# Side-Chain Requirements of a Minibinder for a DUF3037 Protein

The target is a DUF3037 domain-containing protein from Eubacteriales. Its binding site combines a helical surface, bearing both hydrophobic and acidic side chains, with a neighbouring loop that carries aromatic and polar residues.

Target sequence: MFDIDYSILCHYPSLVSKDCITLAVLLFNKDTNETALISTKNWNRVRSFNDDLDIDLIKLQLEGIKDEIVDIAKSPKFSLEKYTKFYVNDLKFTEIISIKADNFEDFVKECSRQYLISDFNKSERPSKDEQLSFIKKYLKNGNIECNHNIIKGYFNENICFDFVIDDYAFKLFRFEGRKETRLIRTVKDWAYDAIKLKNKYKIVFITDIDFEQKDNYKTLYNILNEEAFKILNFNEVISFVQSINSKQVVDI

Starting binder sequence: SIRREIERLAEQVENAANESLRHEARPSLYQLEKALANGGSLSPREMEKLMGRVRQLIAEDREQQRQ

A model of the two together, with the target as the first chain:
Amino acid sequence: MFDIDYSILCHYPSLVSKDCITLAVLLFNKDTNETALISTKNWNRVRSFNDDLDIDLIKLQLEGIKDEIVDIAKSPKFSLEKYTKFYVNDLKFTEIISIKADNFEDFVKECSRQYLISDFNKSERPSKDEQLSFIKKYLKNGNIECNHNIIKGYFNENICFDFVIDDYAFKLFRFEGRKETRLIRTVKDWAYDAIKLKNKYKIVFITDIDFEQKDNYKTLYNILNEEAFKILNFNEVISFVQSINSKQVVDI
Amino acid sequence: SIRREIERLAEQVENAANESLRHEARPSLYQLEKALANGGSLSPREMEKLMGRVRQLIAEDREQQRQ
């Protein structure tokens, strides 16, 4: 088992908007000092997100990060956290995510599939179960206590969330490739459950809707957003879990 | 020469007051220095883009110091 630190590099086109696009994942093996930077291959999607970007320059900057970190990671003083925290402008790294893995190269490939999903054909993309397993591996490695994921609803029925941490209950929705009529029914049922459970639980919905698809699923997104404590994209889930654990540990 | 200009930019970055802007410039400087060492690894246009980015960050640091 290797101790791996990693962070997701995002582009934010505006200081006031929380909208961002994932550009890369930066990984560091703390046991071997191996590094990896996995950059998106779908630059047309990046251009569609922000047509003011100089894509050629960003690619050069990503190569610069990759090459610099290979060299400085040889130092015993190197810390991925210290390296990434200086990126505070239109390129930002997420808070460091720590995980244990048996093989660094295999984990690098898994991060590519999970965080850079638009680079892959639909048949190669992770399933919902694979996405949940990836999150649960993080939870287990961090010894994050999960509560029982079946919660009694208003009619004393069993409601199956994907996972529960303290009073946060998480449910992942996969919209892409699904019939709208089935999605509407499912979304209405979950919105009702969120209304009835909000006294005891903070309901968090996780979606696969990005900037390109938001108008196509506007009504469904709005229904979930109105009743949820929070809506997240998959790439935001682990960072969100980190933020709720920080609030629970107020000793530093 | 281009080598001297890159060395001047590197010195200005190391003297920059804003640590975040200084660190954000280093990947571009690293690519420029690698290109000087290996010869021809970057086109003149690519070198100009990287140098322009470094100058932009230095200028932003100086503007922040004036406020």

The 67-residue binder meets this site with its second and third helices. All structures and binding effects described here are model predictions, not experimental findings. Each mutant is built from and compared with the template, the best design up to that point.

## The third helix

The first mutant has isoleucine in place of Lys49 and phenylalanine in place of Leu50. The lysine forms a salt bridge with target Asp54 and rests against Asp56, while the leucine lies on target Leu60. The binder with these swaps is predicted to underperform the template by a wide margin, and no reliable bound structure emerges. Isoleucine cannot pair with an aspartate, which may matter, but the effects of the swaps cannot be separated.

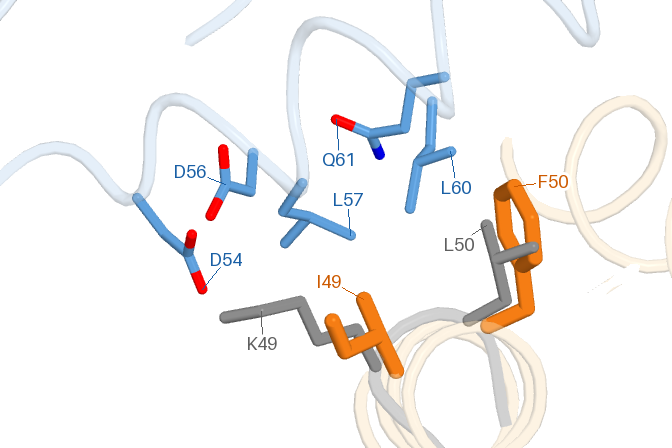
Isoleucine in place of Lys49 and phenylalanine in place of Leu50 near target Asp54, Asp56 and Leu60, with old side chains gray, new ones orange and target residues blue. Here and below, any dashes link polar atoms that lie close in one sampled model; the text goes by what most predictions agree on, which may be fewer bonds.

Glutamine in place of Arg53 alters a side chain that lies against target Leu57. Predicted engagement of the target wanes sharply, leaving the binder's placement uncertain. Arginine's reach and positive charge probably both suit this acidic neighbourhood, and glutamine offers neither.

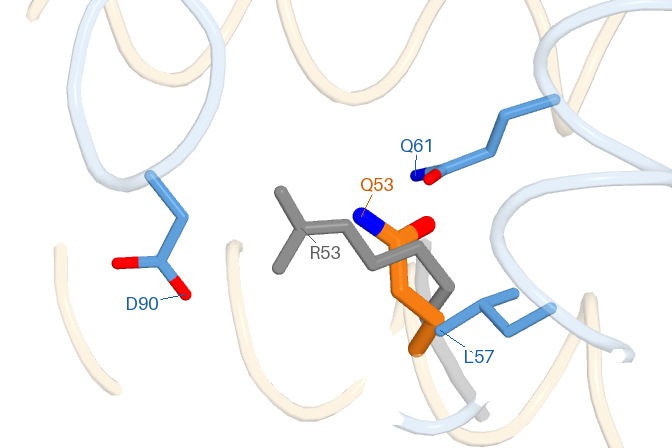
Glutamine in place of Arg53, near target Leu57, Gln61 and Asp90.

## The second helix against the helical surface

Tyrosine in place of Lys34 changes the salt-bridge partner of target Asp67. The result is predicted to be a far looser binder than the template, without a dependable orientation. The likely cause is that a neutral ring cannot replace the charge pair.

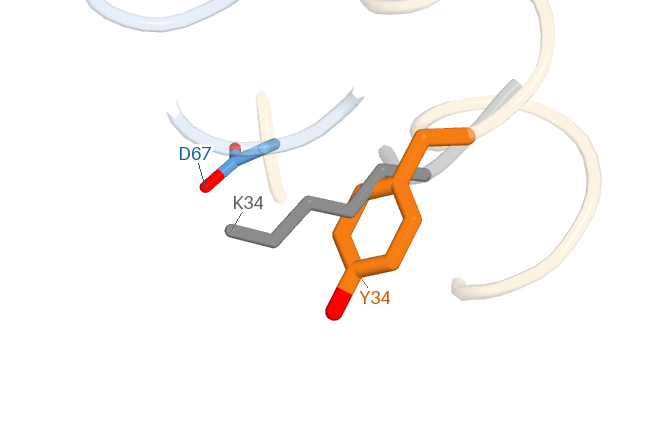
Tyrosine in place of Lys34, beside target Asp67.

Binder Arg26 only grazes target Glu68. With proline in place of Arg26, the binder is expected to bind much worse, and the complex is poorly defined. Proline lacks the backbone NH used in helical hydrogen bonding, and a second one directly before Pro27 may distort the helix.

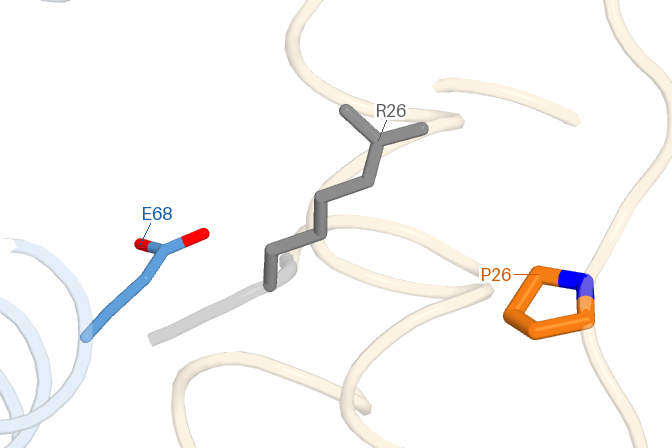
Proline in place of Arg26, overlaid on the template's pose near target Glu68.

Lysine in place of Pro27 changes a residue seated against target Gly64 and Ile65. This variant binds far worse in the prediction, with no trustworthy docking arrangement. Glycine lets the binder approach closely, probably leaving too little room for a long, charged side chain.

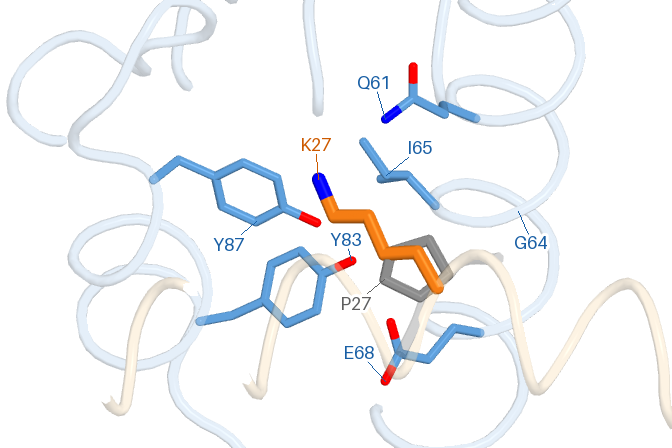
Lysine in place of Pro27, overlaid on the template's pose near target Gly64, Ile65 and Glu68.

Binder Tyr30 lies across target Asp67, Glu68 and Asp71 and hydrogen-bonds to the last. Carrying phenylalanine in place of Tyr30, the binder underperforms the template in modelled binding. The ring still meets Asp67 and Glu68 but loses Asp71, suggesting that the hydroxyl provides a useful anchor.

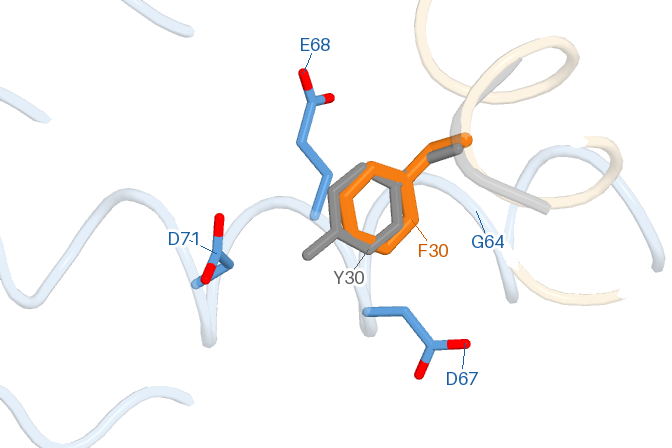
Phenylalanine in place of Tyr30, among target Asp67, Glu68 and Asp71.

## The aromatic loop and the Leu60 patch

The next mutant combines aspartate in place of Glu24 with glutamine in place of Glu46. Glu24 touches target Tyr87, hydrogen-bonds to Asn89 and sits near the like-charged Asp90; Glu46 rests on target Leu60. This binder is predicted to fall short of the template. Gln46 keeps its contact, whereas Asp24 holds Asn89 but leaves Tyr87, and binder Tyr30 loses its packing on target Asp71. Aspartate may be too short, though neither swap is isolated.

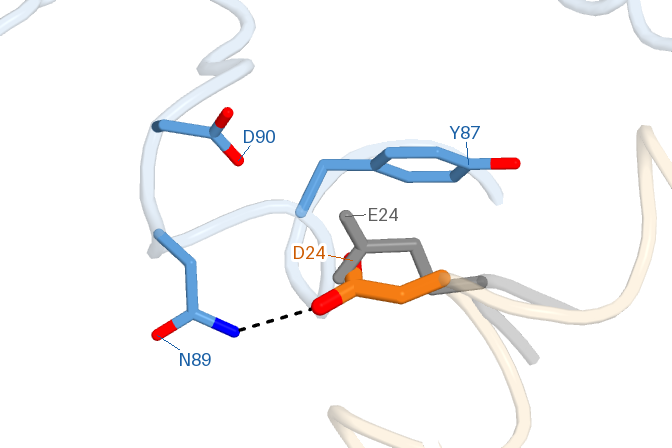
Aspartate in place of Glu24, near target Tyr87, Asn89 and Asp90.

Aspartate in place of Glu19, which touches target Phe86, is paired with glutamine in place of Leu50, which covers target Leu60. Computed engagement falls steeply, and no convincing complex forms. Both swaps reduce the nonpolar surface offered to a hydrophobic partner, so either could be responsible.

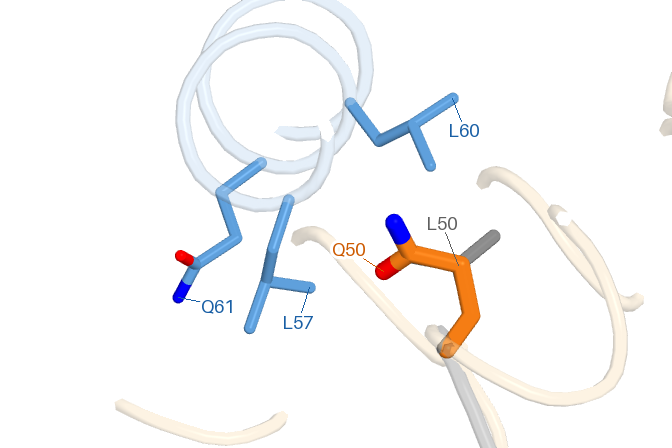
Glutamine in place of Leu50, overlaid on the template's pose near target Leu57, Leu60 and Gln61.

Tyrosine in place of His23, a neighbour of target Phe86, comes with tryptophan in place of Glu24, the partner of target Tyr87 and Asn89. The result is a looser predicted binder than the template. Tyr23 spreads over target Lys82, Tyr83 and Phe86, and Trp24 over Phe86, Tyr87 and Val88. However, the hydrogen bond to Asn89 disappears, as does that from binder Ser20 to the backbone of target Phe86. The added packing apparently fails to repay these losses.

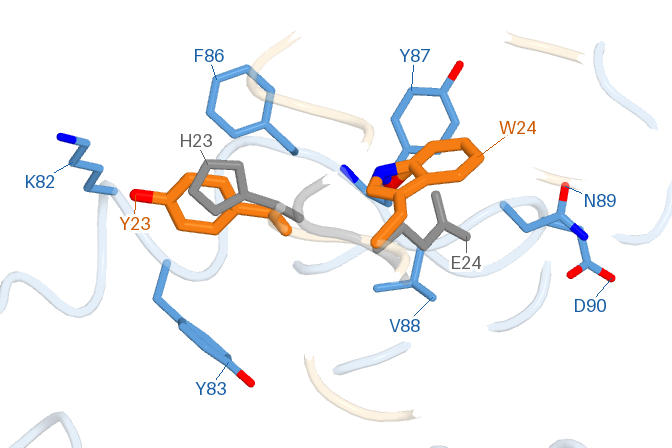
Tyrosine in place of His23 and tryptophan in place of Glu24, along target Lys82, Tyr83 and Phe86 to Asp90.

Lysine in place of Glu24 reverses the charge near target Asp90, at the position that bonds to Asn89. With this swap, the binder is expected to bind much worse. Lys24 forms no salt bridge and merely brushes target Phe86 and Asn89, while binder Ser20 again loses its hydrogen bond. Fitting the loop's polar groups seems to matter more than complementing its charge.

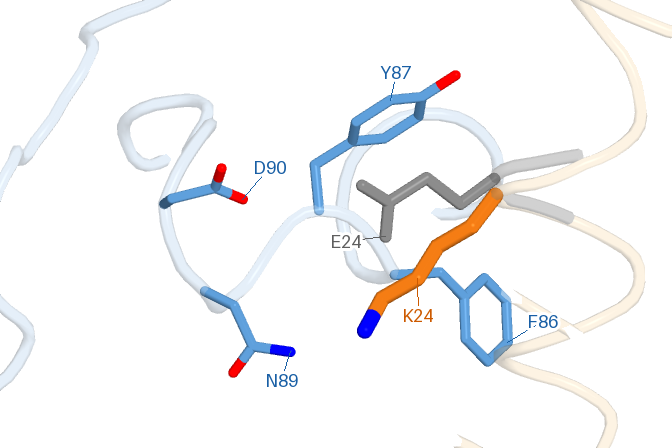
Lysine in place of Glu24, near target Phe86, Tyr87, Asn89 and Asp90.

Tyrosine in place of Leu50 puts a ring at the contact with target Leu60. The variant binds about equally in the prediction and is not retained. Tyr50 still covers Leu60 and adds a hydrogen bond to its backbone, while binder Gln31 gains hydrogen bonds to target Glu63 and Asp67. These additions bring no evident benefit, but the position can accommodate an aromatic residue.

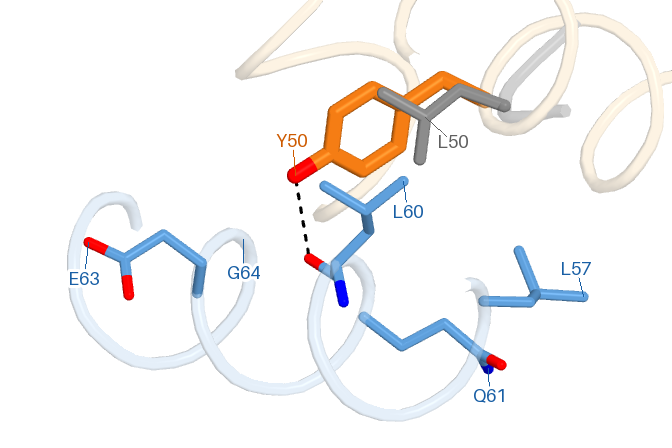
Tyrosine in place of Leu50, near target Leu57, Leu60 and Glu63.

Tyrosine in place of His23, at the contact with target Phe86, is now made alone. This binder outperforms the template in modelled binding and replaces it. Tyr23 touches both Tyr83 and Phe86 of the target and makes a backbone hydrogen bond to Tyr87, while binder Glu24 gains a bond to the backbone of target Val88. The larger ring probably fits this aromatic patch more fully, which points to tryptophan as the liability in the earlier pair.

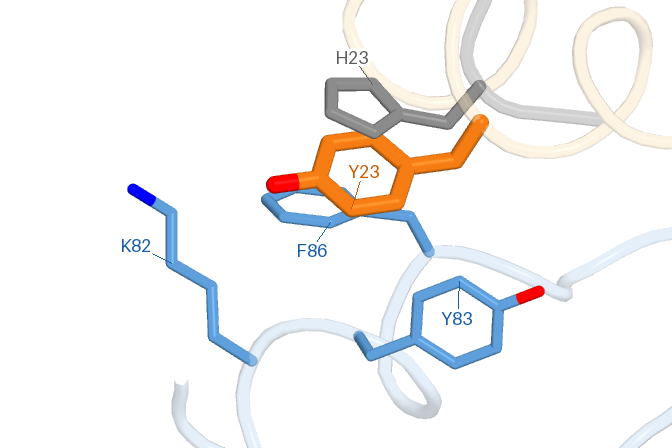
Tyrosine in place of His23, against target Lys82, Tyr83 and Phe86.

In the new template, Glu24 touches target Tyr87 and hydrogen-bonds to Val88 and Asn89. The binder with glutamine in place of Glu24 is predicted to outbind that template, and the swap is kept. Gln24 still bonds to Val88 and Asn89 and also meets Phe86. Binder Glu60 gains a hydrogen bond to target Asn89, although Tyr23 loses its backbone bond. Unlike aspartate, tryptophan or lysine, glutamine preserves glutamate's shape, and its ability to both donate and accept hydrogen bonds probably suits the loop.

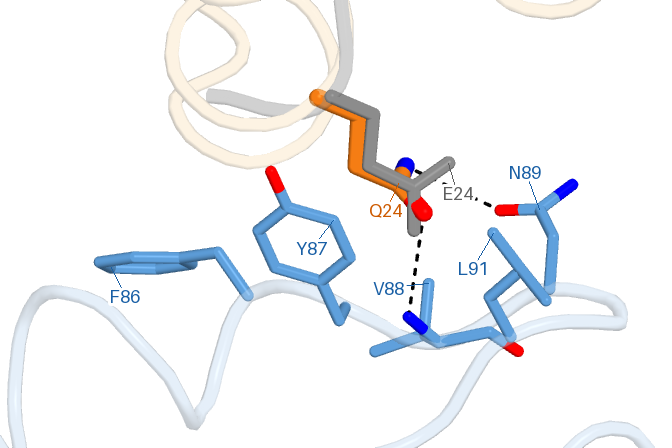
Glutamine in place of Glu24, beside target Phe86, Tyr87, Val88 and Asn89.

Methionine in place of Glu19, on target Phe86, is combined with proline in place of Leu42, a loop residue that scarcely reaches target Leu60. Predicted engagement intensifies, and both swaps enter the template. Met19 keeps the Phe86 contact and Pro42 settles onto Leu60. Methionine may be a better partner for the ring, and proline may steady the binder's loop, but their separate contributions are unknown.

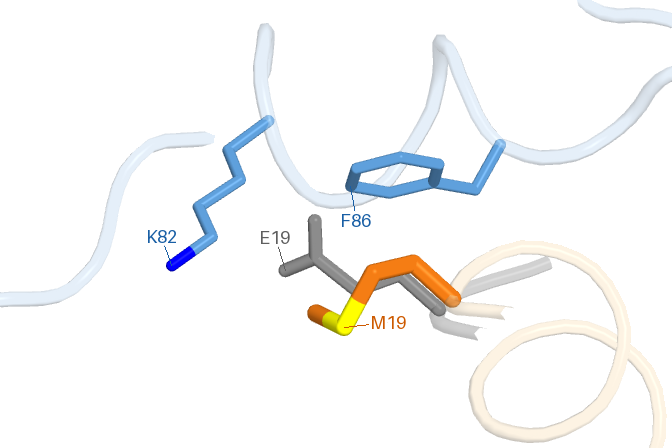
Methionine in place of Glu19, near target Lys82 and Phe86.

## The centre of the interface and its margins

Phenylalanine in place of Ser28 enlarges a residue with only marginal contact to target Gln61. The mutant is predicted to be about as tight a binder as the template, which stays unchanged. Phe28 reaches target Leu57 and Gln61, but binder Gln24 trades its bonds to the backbone of target Val88 and Asn89 for one to Phe86. The gains and losses may cancel.

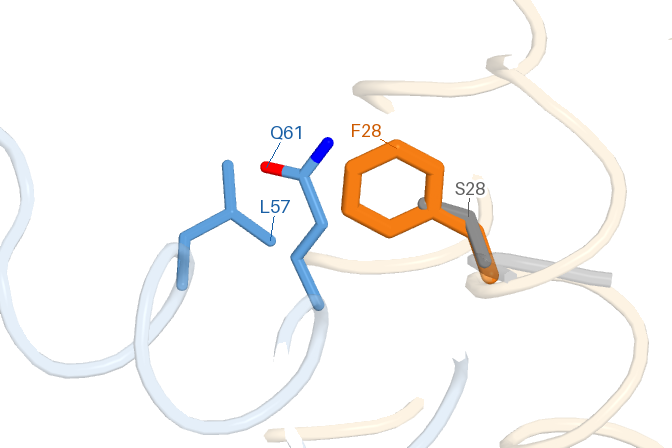
Phenylalanine in place of Ser28, near target Leu57 and Gln61.

Binder Met51, on the third helix, has no lasting contact with the target. With glutamine in place of Met51, the binder is expected to bind about equally well, and the swap is set aside. Glutamine also stays clear of the target, which probably explains the indifference.

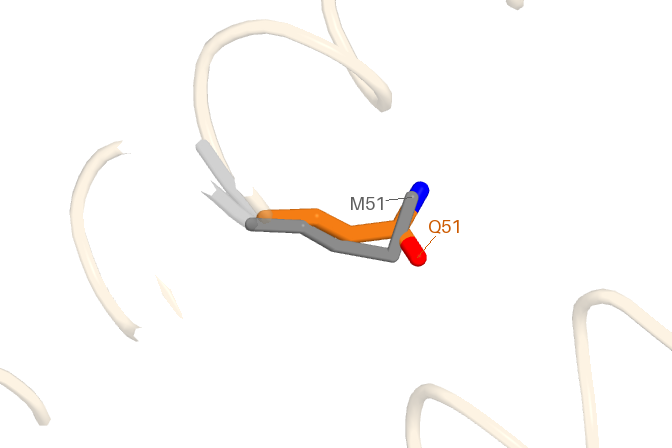
Glutamine in place of Met51, with no target residue close enough to draw.

Glutamate in place of Gln24, which bonds to target Val88 and Asn89, accompanies glutamine in place of Lys34, the partner of target Asp67. The variant binds far worse in the prediction and cannot be placed reliably. The first swap undoes an earlier gain, but previous templates docked with Glu24. Loss of the salt bridge therefore probably contributes, consistent with the tyrosine mutant at position 34.

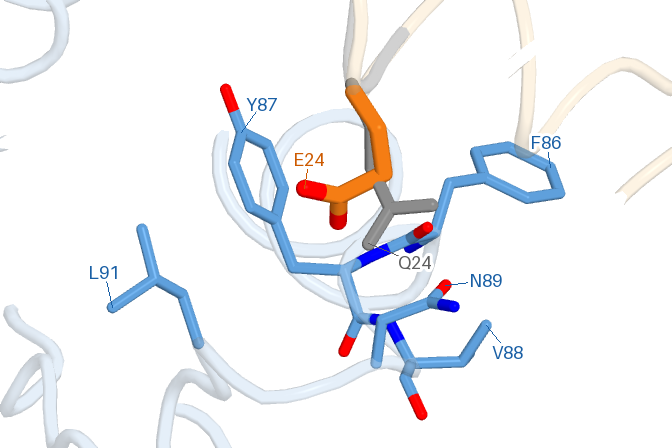
Glutamate in place of Gln24, overlaid on the template's pose near target Phe86 to Asn89.

Phenylalanine in place of Ser28, near target Gln61, returns with leucine in place of Gln31, which lies on target Glu63 and Gly64 and hydrogen-bonds to Asp67. This binder greatly underperforms the template in modelled binding. Phe28 meets Gln61, and Leu31 touches Leu60, Glu63 and Gly64 but cannot bond to Asp67. Since Phe28 alone is neutral, the leucine is implicated, at least in this pairing, probably because it removes a polar partner from an acidic surface.

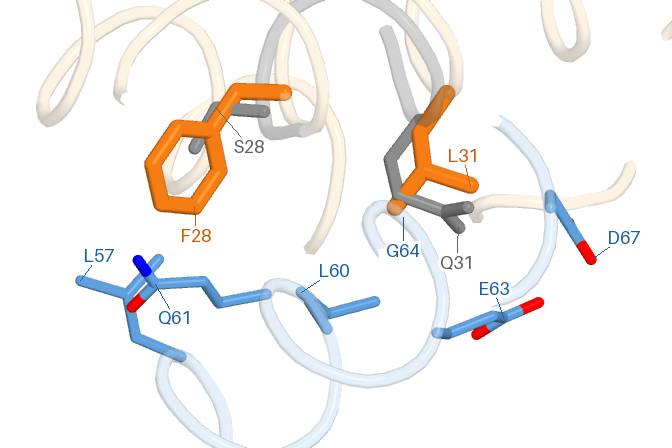
Phenylalanine in place of Ser28 and leucine in place of Gln31, near target Leu60, Gln61, Glu63, Gly64 and Asp67.

## What the target asks of a binder

The best design carries Met19, Tyr23, Gln24 and Pro42. It is predicted to bind far better than the starting binder, through a confidently modelled interface.

Final binder sequence: SIRREIERLAEQVENAANMSLRYQARPSLYQLEKALANGGSPSPREMEKLMGRVRQLIAEDREQQRQ

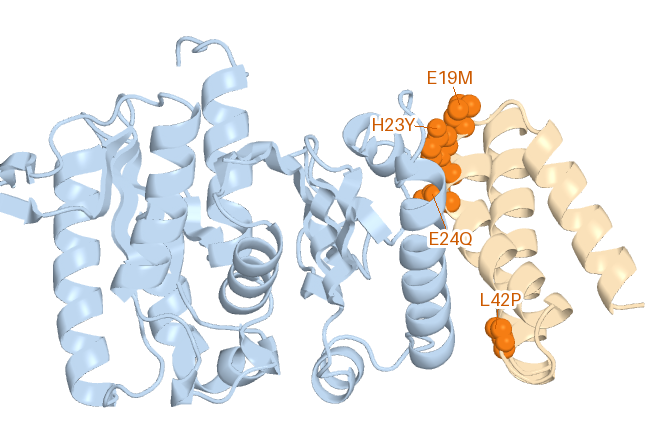
The final complex, with the target pale blue, the binder pale orange and the side chains that differ from the start as orange spheres.

At the target's aromatic loop, the predictions favor tyrosine at binder position 23, against Tyr83 and Phe86, and glutamine at 24, bonding to Val88 and Asn89. On the helical surface they favor compact Pro27 against target Gly64, Tyr30 with its hydroxyl on target Asp71, and Gln31 and Lys34 facing target Asp67. On the third helix they favor long, basic Arg53 by target Leu57 and Asp90, with leucine or tyrosine at 50 covering target Leu60. Met19 and Pro42 are supported only as a pair, and the value of Lys49 beside target Asp54 is plausible but not isolated.

The predictions argue against proline at 26, lysine at 24 or 27, tryptophan at 24, and removing the polar partners of the target's aspartates. Extra hydrophobic contact appears worthwhile only where it leaves those hydrogen bonds and salt bridges intact.